Our target is a helix-turn-helix domain protein from Sporomusaceae.

Here is the target sequence: MPETPSSNLPMTLKQASTEYFQGKVSYGKLRSMAKAGTLPVTKIGGRYFTCKDMLDEWFANQQIQSTSKAANQYGKLRVIGG

And here is the starting nanobody, numbered sequentially along its chain: QVQLVESGGGLVQAGGSLRLSCAASGLDFDDSVSGWFRQAPGKEREFVAAIGLGVLLRYADSVKGRFTISRDNSKNTQYLQMNSLKPEDTAVYYCAAKPIRRYGDRGDYDYWGQGTQVTVSS

In silico complex, binder last:
């Protein structure tokens, strides 16, 4: 089993808004994304927590590729433009 | 079904300006990373600009200072303001969007429009 690296200290969504996103993504937007499952969070006791390592990985994966060469590239290009 | 429809392309003299628009349906830009790419004849499609997530604002080096990407979420539309246009900016410009998916999902595909032609004459 691969060992999990040490995680960063947990952040609340308010801390993520101010410390990670530097006020440029509001708490309300982060909470909406956490509820939708699109933000990397752990829910403990009804509260959402995240950490820098999870956010860094998630953020890096949001980039649009110029070639669309994902595993199903053929079907993905045919979806564009309906 | 997702559609991205570009408009605003055309013929313009060098030094001039154009504003491209991309209206989306079936996809909400506010829940997406979106951007612009371009392809000139005989060249590979290249990145121009991207916007999303409040902090994501990126430009290709060749357009920095001349192009500005923006959004109007109430109209579900993104824009590319292109100033100080050069003949080398001539290309078909494509709107693209990647919906932010559930964390861990492997469904990693992008939506594209059909493109709008921009021609910059000297």
């Amino acid at each position: 089993m691969p060992e999990t690296p040490s995680s960063n200290l947990p952040m609340t969504l308010k801390q993520a808004s101010t410390e990670y996103f530097q006020g440029k993504v509001s708490y309300g937007k982060l909470r909406s994304m956490a509820k939708a499952g699109t933000l990397p969070v752990t829910k403990i006791g009804g509260r959402y927590f995240t950490c820098k390592d999870m956010l860094d990985e998630w953020f890096a994966n949001q980039q649009i590729q110029s070639t669309s060469k994902a595993a199903n590239q053929y079907g993905k290009l045919r979806v564009i433009g309906g | 079904q997702v559609q991205l429809v570009e408009s605003g392309g055309g013929l313009v003299q060098a030094g001039g300006s154009l504003r491209l628009s991309c209206a989306a349906s079936g996809l909400d830009f506010d829940d997406s990373v979106s951007g612009w790419f371009r392809q000139a004849p005989g060249k590979e499609r290249e990145f121009v600009a991207a916007i999303g997530l409040g902090v994501l604002l990126r430009y290709a080096d060749s357009v920095k200072g001349r192009f500005t990407i923006s959004r109007d979420n109430s109209k579900n539309t993104q824009y590319l303001q292109m100033n100080s246009l050069k003949p080398e900016d001539t290309a078909v410009y494509y709107c693209a969007a990647k919906p932010i998916r559930r964390y861990g999902d492997r469904g990693d595909y992008d939506y594209w429009g059909q493109g709008t032609q921009v021609t910059v004459s000297s």

The structures are all computed, so take every effect on binding as a prediction rather than a measurement.

## Candidate 1

We begin in the binder's CDR2 with R58->Y, and the result is a predicted loss against the starting design. The arginine lies against the target's Q63 and hydrogen-bonds to it. With tyrosine there, the binder cannot be placed with confidence. Plausibly a rigid ring cannot reproduce the reach of arginine's flexible, polar side chain. The starting design remains the current lead.

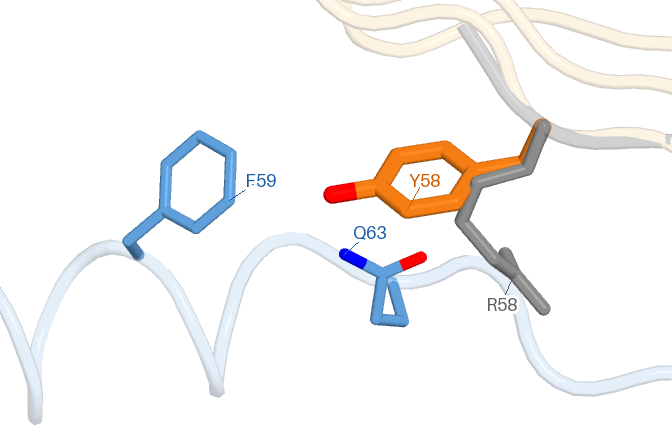
R58->Y near target F59 and Q63, overlaid on the earlier pose, with the old side chain gray, the new one orange and target residues blue. These views use one predicted model apiece and draw its polar contacts as dashes; the text follows the consensus of the predictions, so the two can differ.

## Candidate 2

Now take G52->L + R101->Y, in CDR2 and CDR3. Together they give a predicted gain. Glycine 52 has no lasting contact, whereas leucine settles against the target's W58, F59 and Q62. Position 101 only grazes target T38 with either side chain.

The binder also shifts: its L53 trades target F59 for F21, and its L56 picks up Y20 and F21. Better coverage of this aromatic patch is a likely explanation, though this comparison cannot separate the swaps. We carry both forward.

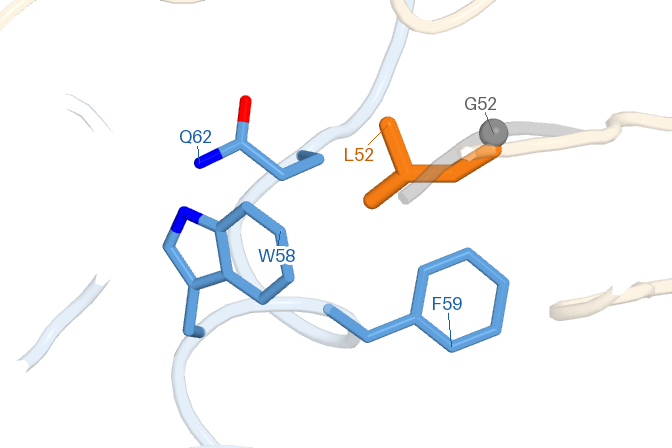
G52->L beside target W58, F59 and Q62, with the old binder overlaid on the new pose.

## Candidate 3

V33->L + Y101->E + D110->Y, spanning CDR1 and CDR3, brings a large predicted loss. In the current lead, V33 touches target Q62 and Y101 hardly reaches the target. The binder's D110 rests on target I64 and hydrogen-bonds to S68 and the backbone of Q65. The variant has no reliable pose, so disruption around D110 is only a suspicion. We keep none of these swaps.

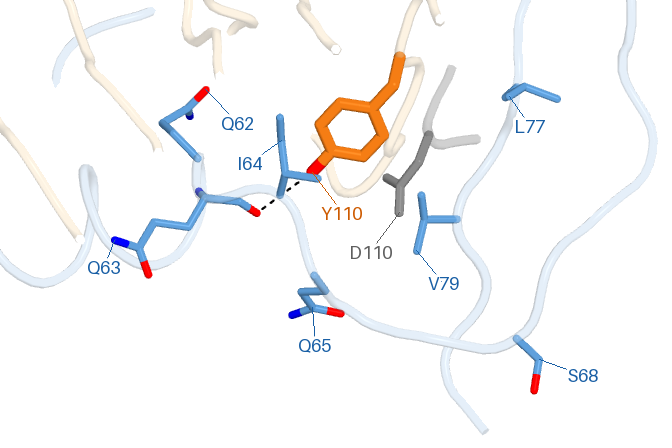
D110->Y among target residues including I64, Q65 and S68.

## Candidate 4

Within CDR3, K98->R + Y103->R + D108->E comes out as a predicted gain. Where lysine 98 only brushes the target, arginine hydrogen-bonds to the backbone of Q63. Position 103 has no stable contact just before or after the swap. At 108, aspartate skims target R78, while the longer glutamate forms a salt bridge with K69, along with a backbone-to-backbone hydrogen bond.

The pose moves too, bringing binder R45 to target L77, binder Y109 to K69 and binder W112 to N72. The new polar links at 98 and 108 could both contribute. All three swaps enter the current lead.

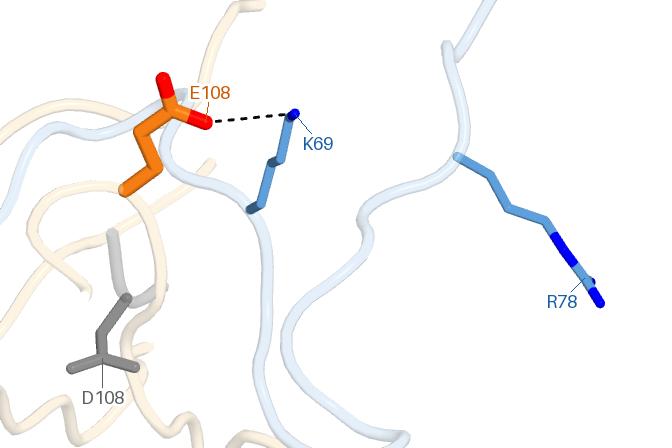
D108->E with target K69 and R78.

## Candidate 5

What about L53->P + I100->R + R106->L? Here we get a large predicted loss, and the current lead stays. The binder's L53, in CDR2, nestles among target F21, V25, M33 and W58. In CDR3, I100 leans on target T38, and R106 scarcely meets A71. No dependable pose emerges after the swaps. Proline may distort CDR2 and give up hydrophobic contact, but the other changes could matter as well.

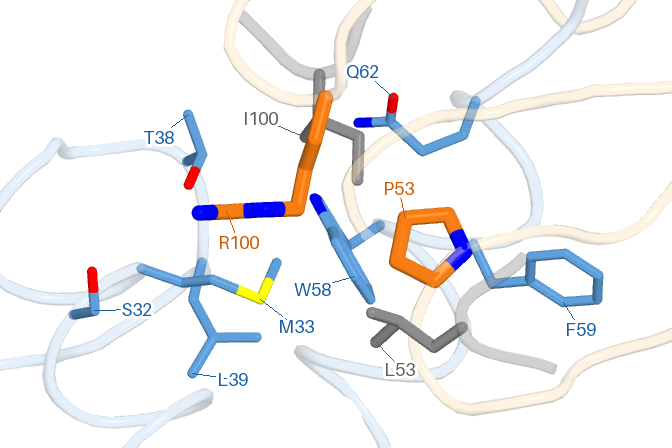
L53->P + I100->R overlaid on the earlier pose, near target M33, T38 and W58.

## Candidate 6

The CDR2 pair V55->H + R58->V produces a large predicted loss. In the current lead, V55 sits against target K24, while R58 now lies on F59 and hydrogen-bonds to the backbones of F59 and Q62. A valine side chain cannot donate those bonds, which may be part of the cost. With the variant's placement uncertain, we cannot tell what histidine does. Both swaps are dropped.

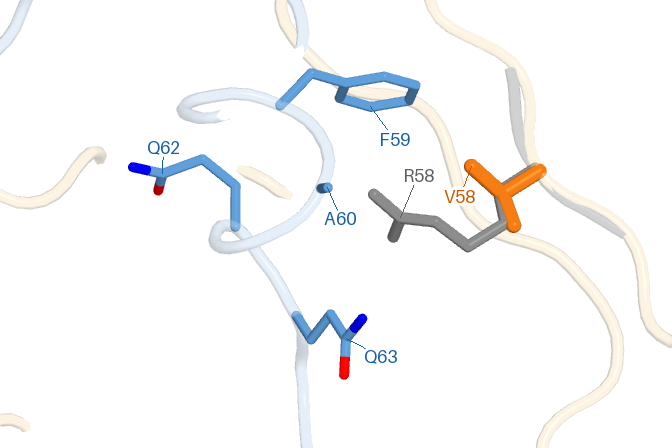
R58->V overlaid on the earlier pose, beside target F59, Q62 and Q63.

## Candidate 7

Next is Y109->F in CDR3, and the predicted loss is large. The tyrosine rests against target K69 and A71. Phenylalanine lacks only the hydroxyl, yet the complex no longer settles into a trustworthy arrangement. Perhaps that polar tip suits this loop of the target, but the contacts do not explain so big an effect. Tyrosine stays.

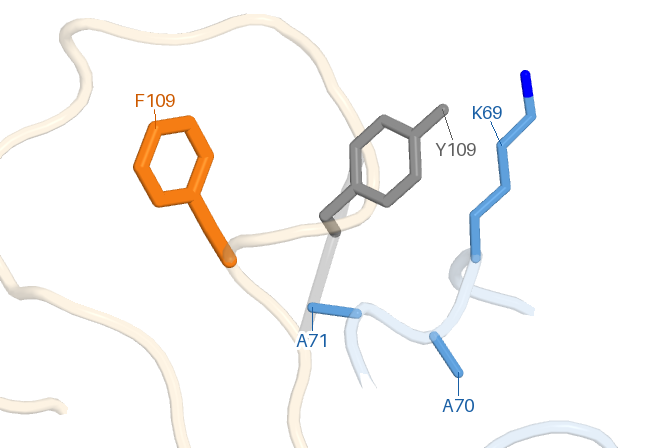
Y109->F overlaid on the earlier pose, next to target K69, A70 and A71.

## Candidate 8

With L52->Y in CDR2, we see a large predicted loss. Leucine touches target W58, F59 and Q62, while tyrosine touches F59, Q62 and Q63, leaving W58 behind. Nearby, the binder's R58 loses both its hydrogen bond and its packing with F59. New contacts elsewhere, such as binder V33 with target I64, do not compensate. The inference is that leucine fits this spot and a bulkier ring unsettles its neighbors, so we keep L52.

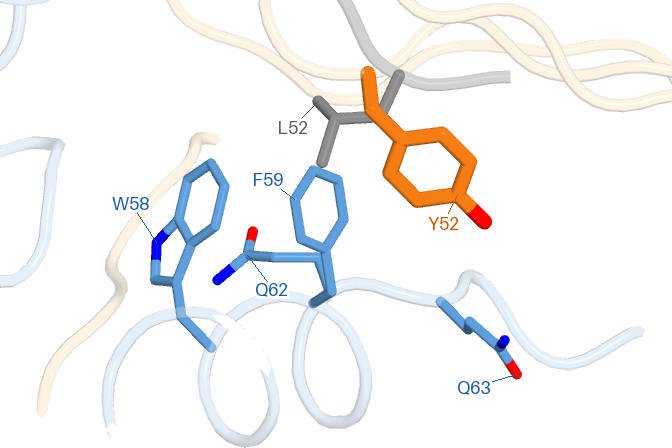
L52->Y against target W58, F59, Q62 and Q63.

## Candidate 9

V55->L + L56->Y + R58->H reworks the same loop, at a large predicted loss. In the current lead, V55 meets target K24, L56 lies across Y20, F21 and F59, and R58 bonds to the target's backbone. We have no credible pose for the variant. Larger side chains at 55 and 56 might crowd the surface, and histidine might fall short of arginine's partners. Nothing is carried forward.

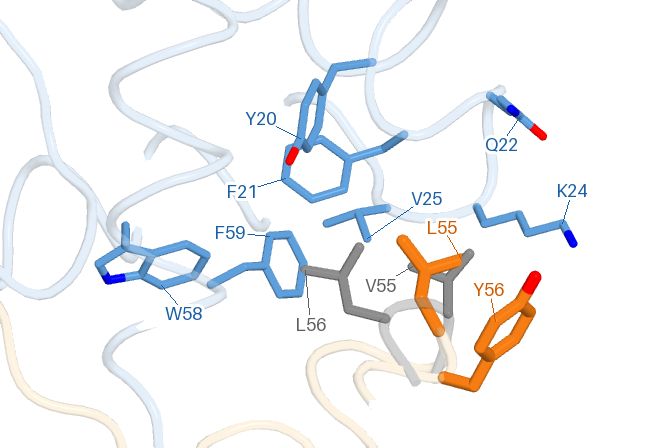
V55->L + L56->Y near target Y20, F21, K24 and F59.

## Candidate 10

Consider D110->Y by itself. The outcome is a large predicted loss. This CDR3 aspartate touches target I64, hydrogen-bonds to S68, and pairs its backbone with those of K69 and A71. With tyrosine, the binding geometry is unresolved. Backbone pairing requires a close approach, which a big ring could obstruct. We retain aspartate, and the suspicion raised by candidate 3 gains some support.

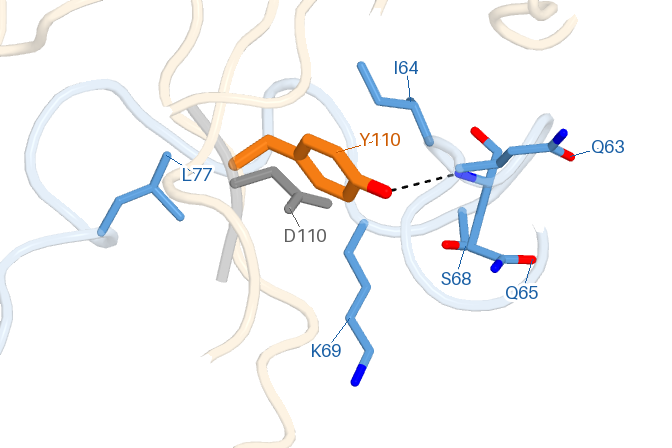
D110->Y beside target I64, S68 and K69.

## Candidate 11

For L57->F + Y109->F + Y111->K, the prediction is a large loss. The binder's L57, in CDR2, makes only glancing contact with target F59. In CDR3, Y109 covers target K69 and A71, and Y111 covers A71 and N72. The variant cannot be positioned reliably and is set aside. Since Y109->F is costly alone, we learn little about the other two swaps.

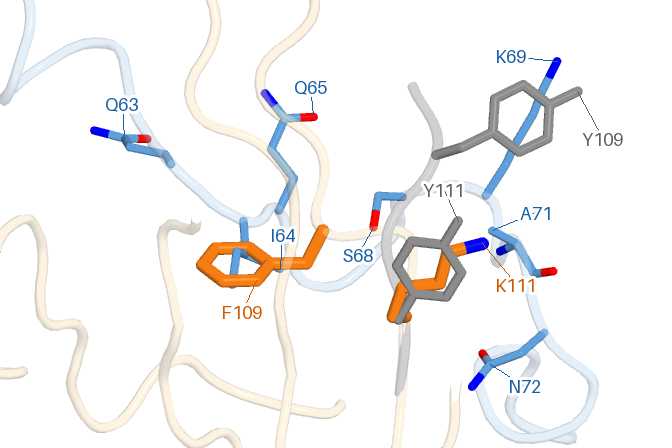
Y109->F + Y111->K overlaid on the earlier pose, near target K69, A71 and N72.

## Candidate 12

D31->G + Y111->F, in CDR1 and CDR3, leads to a predicted loss. Glycine removes the salt bridge from binder D31 to target K29, and phenylalanine fails to maintain tyrosine's contact with target A71 and N72. The neighboring binder residue Y109 also lets go of K69 and A71. Two separate parts of the interface are affected, and either could account for the result. The current lead holds.

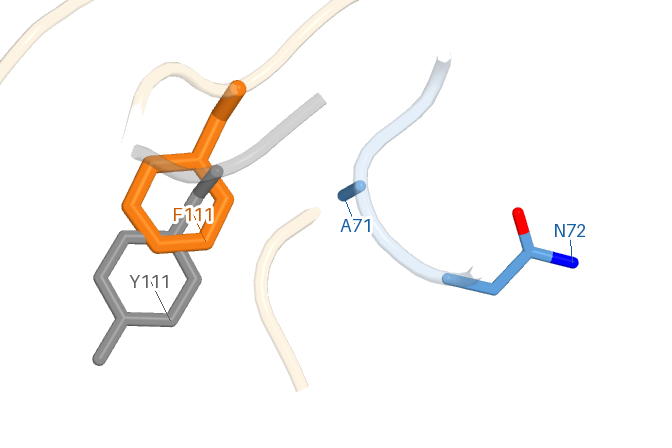
Y111->F with target A71 and N72.

## Candidate 13

R98->K restores the starting residue at this CDR3 position, and a predicted loss follows. Arginine's hydrogen bond to the backbone of target Q63 disappears, leaving lysine just skirting Q63 and I64. The binder's R45 also comes off target L77. Because this swap stands alone, it shows that R98 contributes, probably because its broad guanidinium group reaches backbone oxygens more readily. We stay with arginine.

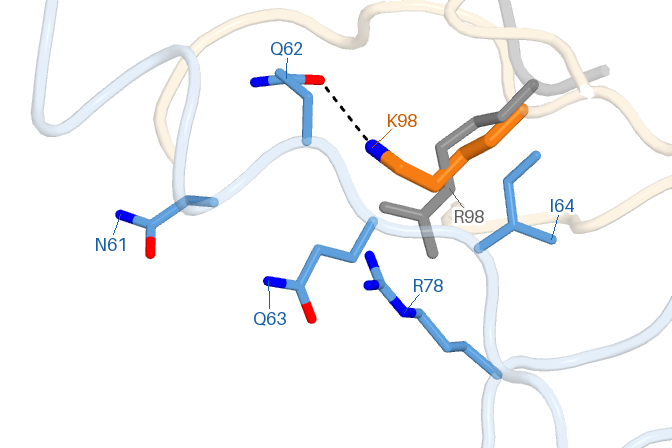
R98->K near target Q62, Q63 and I64.

## Candidate 14

Pairing L53->I + Y111->F gives a large predicted loss. Isoleucine keeps target F21, V25 and W58 but misses M33, while phenylalanine keeps A71 but misses N72. Some contacts appear elsewhere, yet binder L52 parts from target Q62, and binder R58 loses its bond to the F59 backbone. Side-chain branching at 53, the hydroxyl at 111, or both may matter. Neither swap is adopted.

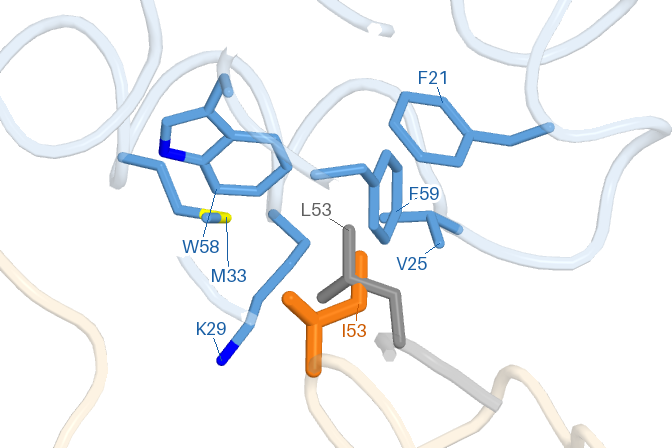
L53->I among target F21, V25, M33 and W58.

## Candidate 15

Now we put D110->W into CDR3, and it registers a large predicted loss. Aspartate's hydrogen bonds with target S68, K69 and A71 give way to a complex too uncertain to interpret. Tryptophan and tyrosine thus fare alike here, suggesting a need for a small polar side chain, though we cannot separate size from charge. D110 remains.

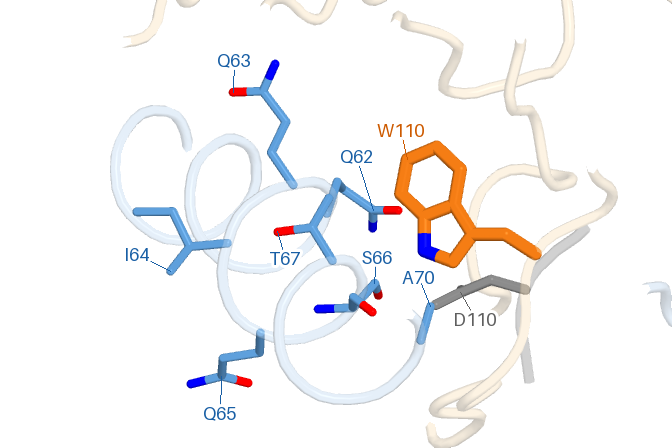
D110->W near target I64, Q65, S66 and A70.

## Candidate 16

G35->L + L53->V + Y111->V changes each of the CDRs and yields a large predicted loss. In the current lead, G35 is only just in reach of target I64, L53 fills the hydrophobic patch around F21 and M33, and Y111 lies along A71 and N72. The valines may be too short, and leucine may lack room at 35, but without a convincing pose these remain guesses. We leave all three behind.

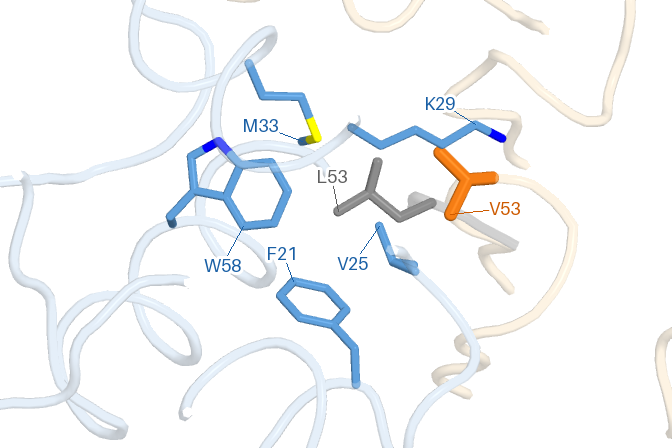
L53->V among target F21, V25, M33 and W58.

## Candidate 17

Y101->R restores the starting residue at this CDR3 position, and the predicted gain is large. Tyrosine merely grazes target T38. Arginine hydrogen-bonds to the backbone of target N61, and its own backbone bonds to Q62. Elsewhere, binder V33 gains target I64, binder R45 bonds to the S68 backbone, and binder R58 picks up Q63, although L53 leaves target W58 and R58 loses its bond to F59.

Arginine plausibly suits the backbone oxygens at the end of this target helix. In hindsight, candidate 2 probably owes its gain to L52, though the surrounding sequence differs. We keep this swap.

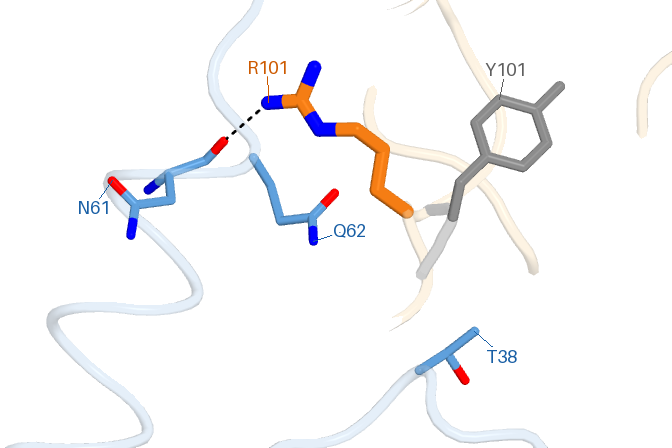
Y101->R with target T38, N61 and Q62.

## What this target wants

Candidate 17 is the best design overall. It carries G52->L + K98->R + Y103->R + D108->E and shows a large predicted gain over the start, with moderate confidence in the modeled interface.

Here is its sequence: QVQLVESGGGLVQAGGSLRLSCAASGLDFDDSVSGWFRQAPGKEREFVAAILLGVLLRYADSVKGRFTISRDNSKNTQYLQMNSLKPEDTAVYYCAARPIRRRGDRGEYDYWGQGTQVTVSS

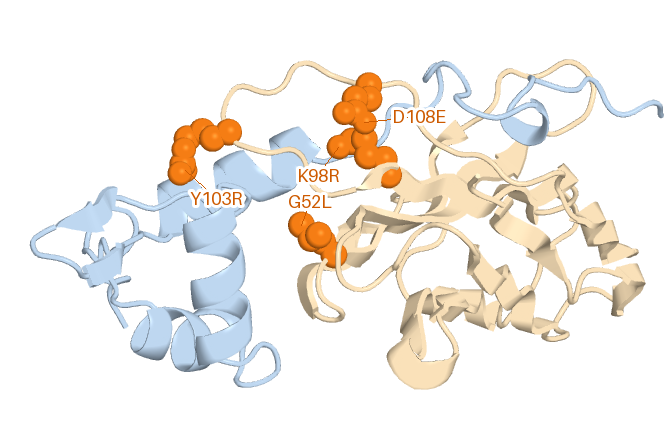
The whole final complex, with the target pale blue, the binder pale orange and side chains that differ from the start as orange spheres.

So what do the predictions favor? First, they favor leucines at binder positions 52, 53 and 56, covering the target's hydrophobic surface of Y20, F21, V25, M33, W58 and F59.

Second, they favor arginines at binder positions 58, 98 and 101, offering hydrogen bonds to target N61, Q62 and Q63. Each outperforms the alternative tested alone at its position. Next door, target I64 is surrounded by the binder's V33, F37, A96 and W112.

Third, they favor a small, polar D110 flanked by tyrosines 109 and 111, running along the target loop from S68 to N72. The binder's acidic D30 and D31 also pair with target K29. The case for binder R103 and E108 is less clear, since neither is tested alone: in the final model, R103 bonds to target G37 only through its backbone, and E108 no longer shows a steady contact.

The predictions argue against large aromatic rings at binder positions 52 and 110, tyrosine at 58 or 101, lysine at 98 and phenylalanine at 109. Swaps at 31, 53, 55, 56 and 111 also accompany predicted losses, but only in combinations, so those warnings are more tentative.